# A helical minibinder against a DUF5655 domain

The starting design was a 63-residue, three-helix minibinder directed at a DUF5655 domain-containing protein from Oscillospiraceae. Every structure here was computed, and each outcome reflects a prediction of interface quality rather than a measurement.

Target sequence: MTAQVLEFLGGNPGRTALFEAMERVISELGDCELSVAKTQISWGNPFKFAFLSNPPRSLVRQGRAEDCLLLSFGLDHREEHPRIAAAANPYPDRWTHHVVLAEPGDIDETVKNWLECGYIFAKLKKRRR

Starting design: MDLESAIKLFELYVKRFKDGDNEAFYSLLSHVQWMDDDGPDLTEEEEKEVQKFYDELYEKYLQ

Structure prediction before any mutation:
């Protein structure tokens, strides 16, 4: 685990466990690159398909926001599911979906399937001009 | 969108979020996350500036 990832996680054990669970699922999808910023990390190949970020306290209904991460993933369509806290359409044919992760078990088969779909979608993209 | 437009849009979404519109946060974050897909409007350096700007907004207003 790099120093930049450790800084993003802030030494928080819960967030670290979430990141490690995500890394296991992401590693099963195929080749990709991790990018790290102060408040967000992302995976891409080369287009980014999944993100972990810090949820504002007001958006976390149970538990502590500091122990949660916000998962975001992009598809070419809007996915409907109770676990999806929000979906946004910032650009044509781009639907971002957001899921609050509170514990490693939240990264289940449903999430794995979404990440696989997002990975495939990102591989088929072309940069818009 | 260009860097100046992104900054203005992000400030608008932060204001809406602070006024209680939670969807504004998700809209803001989605624009940050997909700016690479938006094509050649931003240089690689400008994308880094957008991310830094978001990080500052988060620290000040979005925690």
């Amino acid at each position: 685990m790099t120093a930049q990832v450790l800084e993003f996680l802030g030494g928080n054990p819960g967030r670290t466990a979430l990141f490690e669970a995500m890394e296991r699922v992401i590693s099963e999808l195929g080749d990709c690159e991790l990018s790290v910023a102060k408040t967000q990390i992302s995976w891409g190949n080369p287009f980014k398909f999944a993100f972990l970020s810090n949820p504002p306290r007001s958006l976390v209904r149970q538990g502590r926001a500091e122990d949660c991460l916000l998962l975001s993933f992009g598809l070419d369509h809007r996915e409907e599911h109770p676990r999806i806290a929000a979906a946004a359409n910032p650009y044509p044919d781009r639907w971002t979906h957001h899921v609050v992760l509170a514990e490693p078990g939240d990264i289940d088969e449903t999430v794995k399937n979404w990440l696989e779909c997002g990975y495939i979608f990102a591989k088929l993209k072309k940069r818009r001009r | 969108m260009d860097l100046e437009s992104a900054i203005k849009l992000f400030e608008l979404y932060v204001k809406r979020f602070k006024d209680g519109d939670n969807e504004a946060f998700y809209s803001l974050l989605s624009h940050v996350q997909w700016m690479d897909d938006d094509g050649p409007d931003l240089t690689e350096e400008e994308e880094k500036e957008v991310q830094k700007f978001y990080d500052e907004l988060y620290e000040k207003y979005l925690q």

Helix 2 lay across the target's β-strands, with Tyr26, Ser30, Gln33 and Trp34 facing them. At one end, binder Phe17 and Phe25 covered target Pro56 and Leu59. At the other, binder Asp36 and Asp37 met basic target residues. Helix 3 ran beside target Lys38 and Thr39.

## The aromatic contacts

The first trial was F17Y, at a helix 1 phenylalanine that rested on target Pro56 and Leu59. Its predicted effect on binding was strongly unfavorable. The tyrosine hydrogen-bonded to the backbone of target Arg57 but gave up the packing, which suggested that a polar bond was a poor trade for covering this nonpolar patch.

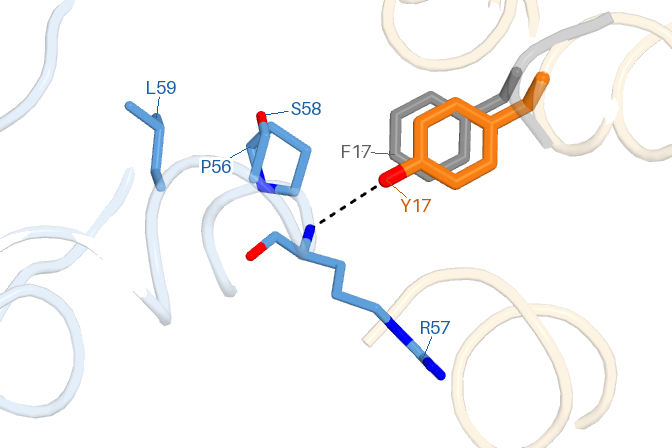
F17Y near target Pro56, Arg57 and Leu59, with the old side chain gray, the new one orange and target residues blue. Only one of the repeated predictions is pictured each time, with dashes for its possible hydrogen bonds; the text counts only contacts that most of the models share.

W34Y replaced a tryptophan that hydrogen-bonded to target Thr96 and lay among Lys48, Phe49, Phe51, Gly74, Pro90 and Tyr91. The variant's modelled grip was about the same as before. Tyr34 touched less of the pocket but bonded to the backbone of target Gly74, perhaps compensating for its smaller ring.

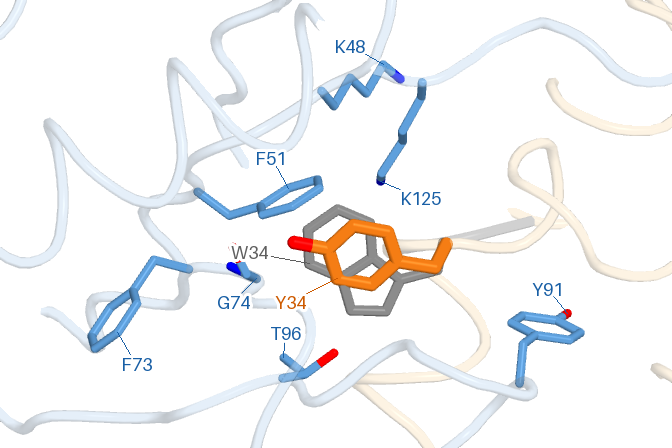
W34Y among target Lys48, Phe51, Gly74, Tyr91 and Thr96.

F17Y/F25Y/D36G altered both phenylalanines on the Pro56 and Leu59 patch, along with an aspartate paired with target Arg127. The predicted effect was unfavorable. Tyr17 only grazed the target, Tyr25 kept Pro56 and bonded to the backbone of target Asn54, and Gly36 made no lasting contact. F17Y was a plausible cause, although it had done more harm alone.

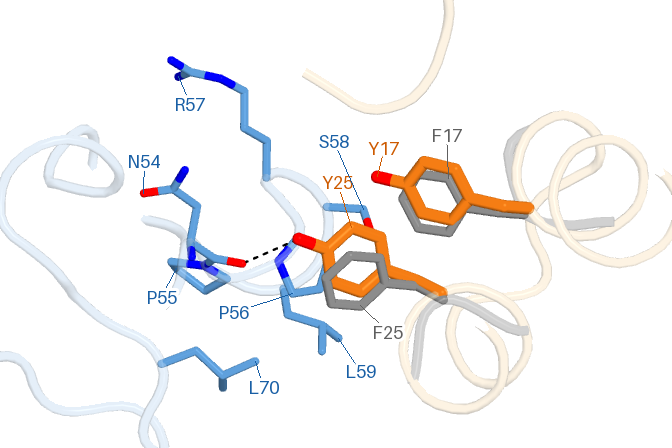
F25Y and F17Y beside target Asn54, Pro56, Leu59 and Leu70.

## The acidic contacts

D55S changed a helix 3 aspartate that leaned on target Lys38 and hydrogen-bonded to Thr39. With this mutation, the target was expected to be held much more weakly. Serine hardly reached Thr39, and binder Gln51 lost its contacts too. A short, neutral side chain probably could not anchor helix 3 beside the lysine.

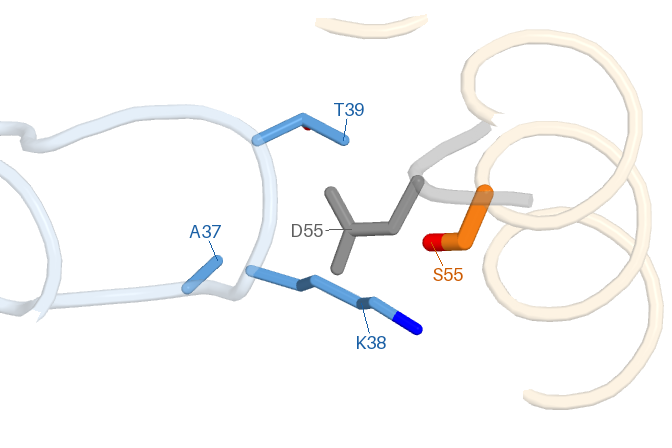
D55S next to target Lys38 and Thr39.

D37E lengthened a helix 2 residue that formed salt bridges with target Arg94 and Lys125. The computed verdict was that it mattered little. Glutamate kept both bridges and reached target Phe47 and Lys48, while helix 3 lost some contacts. Either acid seemed to suit this basic area, and the starting design remained the current lead.

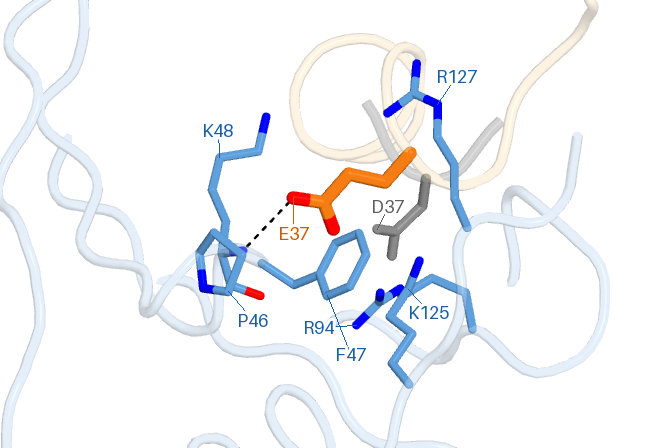
D37E with target Phe47, Lys48, Arg94 and Lys125.

## The flanking helices and the loop

A6I enlarged a helix 1 residue that had no stable contact with the target. It was predicted to benefit binding and became the current lead. Ile6 did not touch the target either. Elsewhere, binder His31 gained a backbone hydrogen bond to target Tyr91, and Asp37 lost its salt bridges. The contacts did not explain the gain, though better packing within the binder was one possibility.

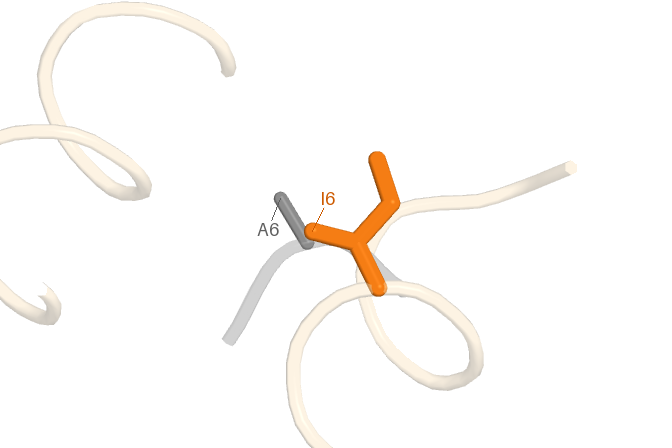
A6I, with no target residue close enough to be drawn.

G39S/D41Y/E59D came next. In the current lead, the backbone of loop residue Gly39 bonded to target Arg128, Asp41 brushed target Arg129, and Glu59 lay against target Lys38. The predicted effect was strongly unfavorable. Ser39 lost the backbone bond and Tyr41 made no lasting contact, although Asp59 formed a salt bridge with Lys38. Losing a flexible glycine and an acid near arginines may have hurt, but no mutation was tested alone.

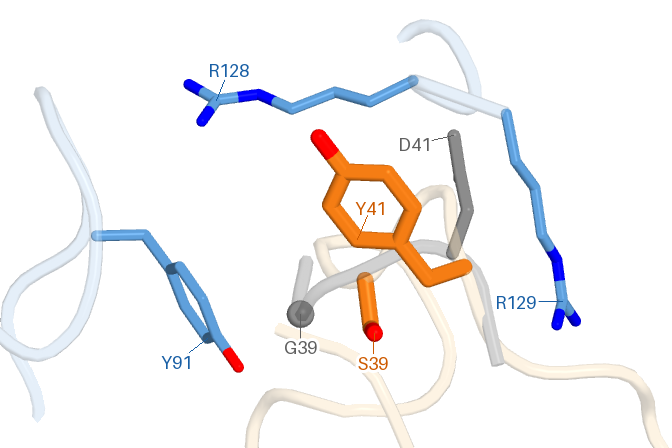
G39S and D41Y near target Tyr91, Arg128 and Arg129.

Y54R/D55S/Y58F reworked helix 3, where Tyr54 grazed target Thr39, Asp55 met target Lys38 and Tyr58 rested on Thr39. The modelled grip was far looser. Phe58 stayed on Thr39, but Arg54 and Ser55 had no steady contacts. This agreed with the earlier D55S result, though the other mutations could have contributed.

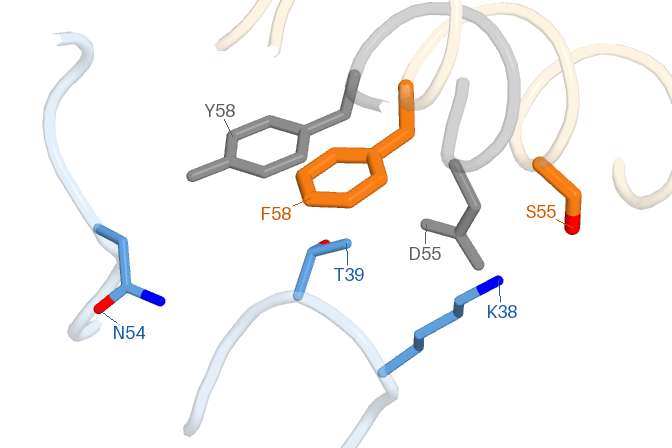
Y58F and D55S beside target Lys38, Thr39 and Asn54.

## Helix 2 near target His98

Y26L replaced a tyrosine that spanned target Leu59, Leu70, Ala86 and His98. The prediction for binding was highly unfavorable. Leucine kept Leu59 and His98 and picked up Pro56, but no longer touched Leu70 or Ala86. Binder Phe17 and Asn22 also lost their packing, suggesting that the ring helped seat this whole end of the interface.

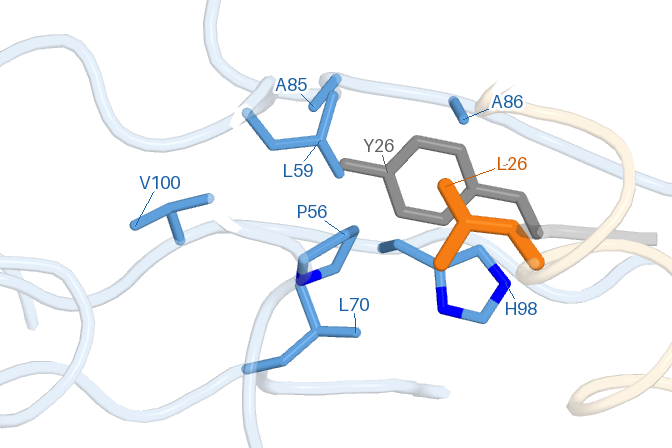
Y26L among target Pro56, Leu59, Leu70, Ala86 and His98.

Y26M put a flexible side chain in place of the same tyrosine. The target was expected to be held far more weakly. Methionine reached target Ala86 but still missed Leu70, and binder Phe17 and Asn22 again lost their packing. Hydrophobicity alone seemed insufficient without the breadth of a ring.

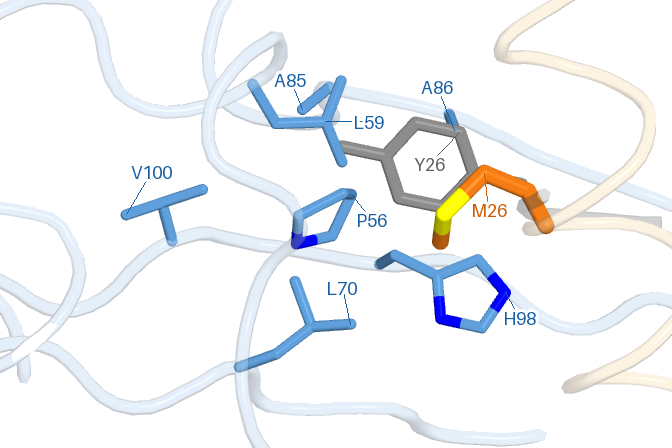
Y26M among target Pro56, Leu59, Leu70, Ala86 and His98.

S30A removed the hydroxyl from a serine that sat against target Pro90 and Thr96 and hydrogen-bonded to His98. The computed effect was negligible. Alanine kept only the Pro90 contact, while the backbone of binder Tyr26 bonded to His98. The hydroxyl appeared dispensable, and the current lead still carried only A6I.

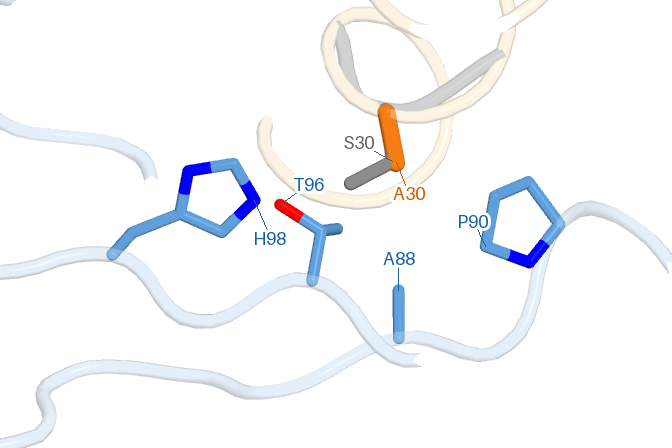
S30A facing target Pro90, Thr96 and His98.

## Around target Tyr91 and Thr39

G39S/Q51N/Y58E changed the glycine bonded to target Arg128, a glutamine that skimmed target Thr39 and the tyrosine resting on Thr39. It was predicted to be detrimental to binding. Ser39 touched target Tyr91 and made a backbone bond to Arg129, Asn51 lost contact, and Glu58 kept Thr39 while bonding to target Asn54. These contacts did not account for the decline, and no single mutation could be blamed.

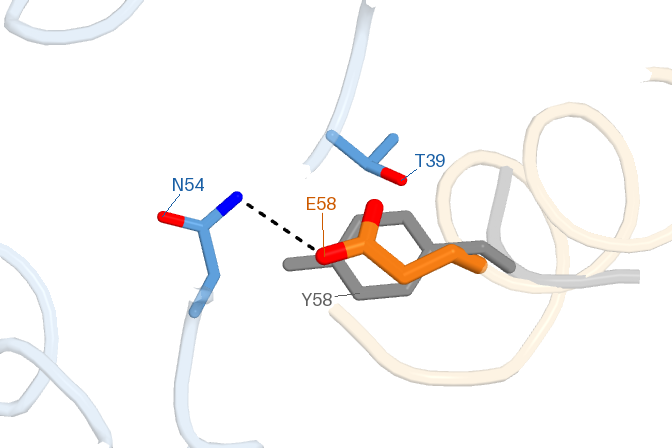
Y58E with target Thr39 and Asn54.

W34Y/D36G/D55E altered the pocket tryptophan, an aspartate now paired with target Lys48 and the aspartate lying against target Lys38. The predicted effect was favorable, and all three mutations joined A6I in the current lead. Tyr34 bonded to the backbones of target Lys48 and Gly74, Gly36 gave up the salt bridge, and Glu55 stayed on Lys38. Binder Tyr54 also settled onto target Thr39. Unlike serine, glutamate preserved charge and reach at position 55. W34Y had been neutral alone in the starting design, and the credit could not be assigned to any one mutation.

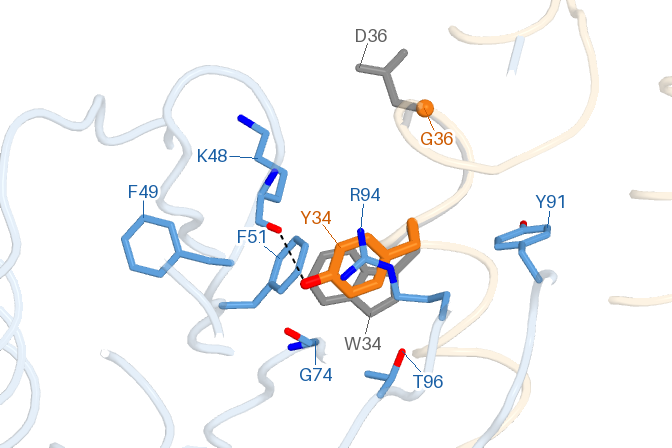
W34Y and D36G near target Lys48, Phe51, Gly74, Tyr91 and Thr96.

## Along helix 2

F25Y was then tried alone, at the ring covering target Pro56, Leu59 and Leu70. The modelled grip was essentially unchanged. Tyrosine kept Pro56 and Leu59 but lost Leu70, so this position seemed more tolerant of a hydroxyl than position 17.

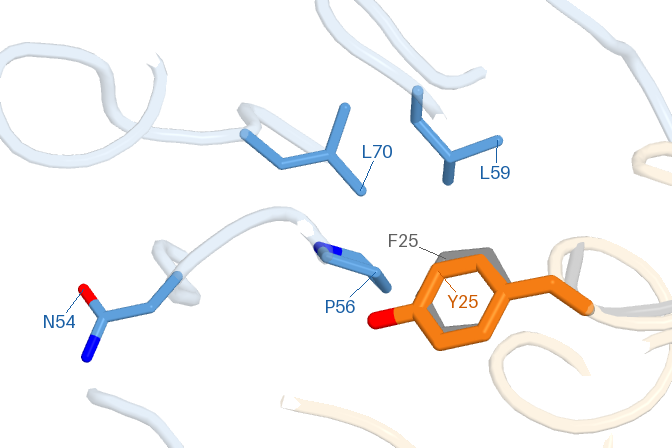
F25Y beside target Pro56, Leu59 and Leu70.

S30N enlarged the serine facing target Pro90, Thr96 and His98. The predicted effect on binding was strongly unfavorable. Asparagine kept the same contacts, so they offered little explanation, though binder His31 lost its backbone bond to target Tyr91. Since alanine had been tolerated, crowding was a reasonable inference.

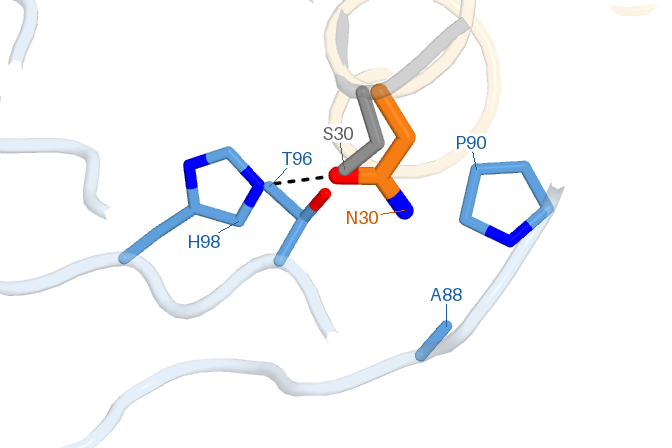
S30N facing target Pro90, Thr96 and His98.

M35V shortened a methionine that only brushed target Tyr91. The target was expected to be held about equally tightly. Valine made the same glancing contact, as might be expected at a peripheral position, and the mutation was not carried forward.

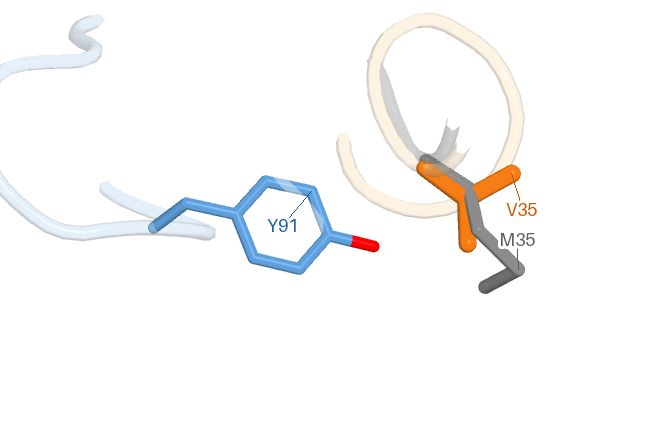
M35V next to target Tyr91.

## The resulting design

The best design carried A6I/W34Y/D36G/D55E. Its predicted binding was far better than that of the starting design, and its interface was modelled with confidence.

Final sequence: MDLESIIKLFELYVKRFKDGDNEAFYSLLSHVQYMGDDGPDLTEEEEKEVQKFYEELYEKYLQ

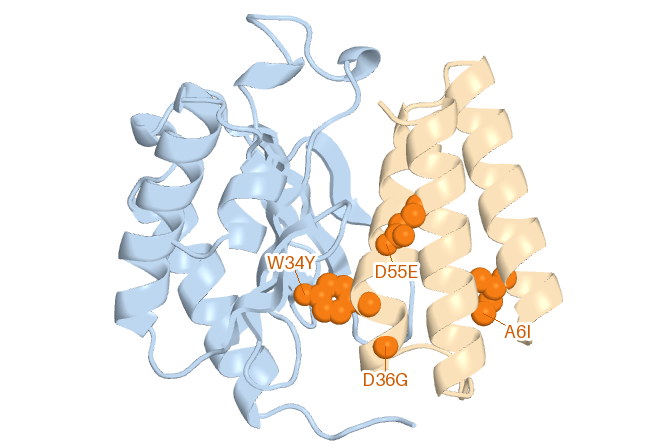
The final complex, with the target pale blue, the binder pale orange and the side chains that differ from the start as orange spheres.

## What the target wants

The predictions favored a binder whose helix 2 carried the interface. Position 26 called for tyrosine, spanning target Leu59, Leu70 and His98, over leucine or methionine. The Pro56 and Leu59 patch preferred phenylalanine to tyrosine at binder position 17 but accepted either at 25. Position 30 was best kept small, with serine or alanine and not asparagine. The pocket around target Phe51, Gly74 and Tyr91 accepted tryptophan or tyrosine at position 34. Binder Gln33, never varied, hydrogen-bonded to target Gln40 and Ser72.

At the basic edges, the predictions favored an acid over serine at binder position 55, beside target Lys38, and tolerated either acid at 37. Away from the interface, isoleucine was preferred to alanine at position 6. Combinations that replaced binder Gly39 or Tyr58 fared worse and were best avoided, although neither residue's role was isolated.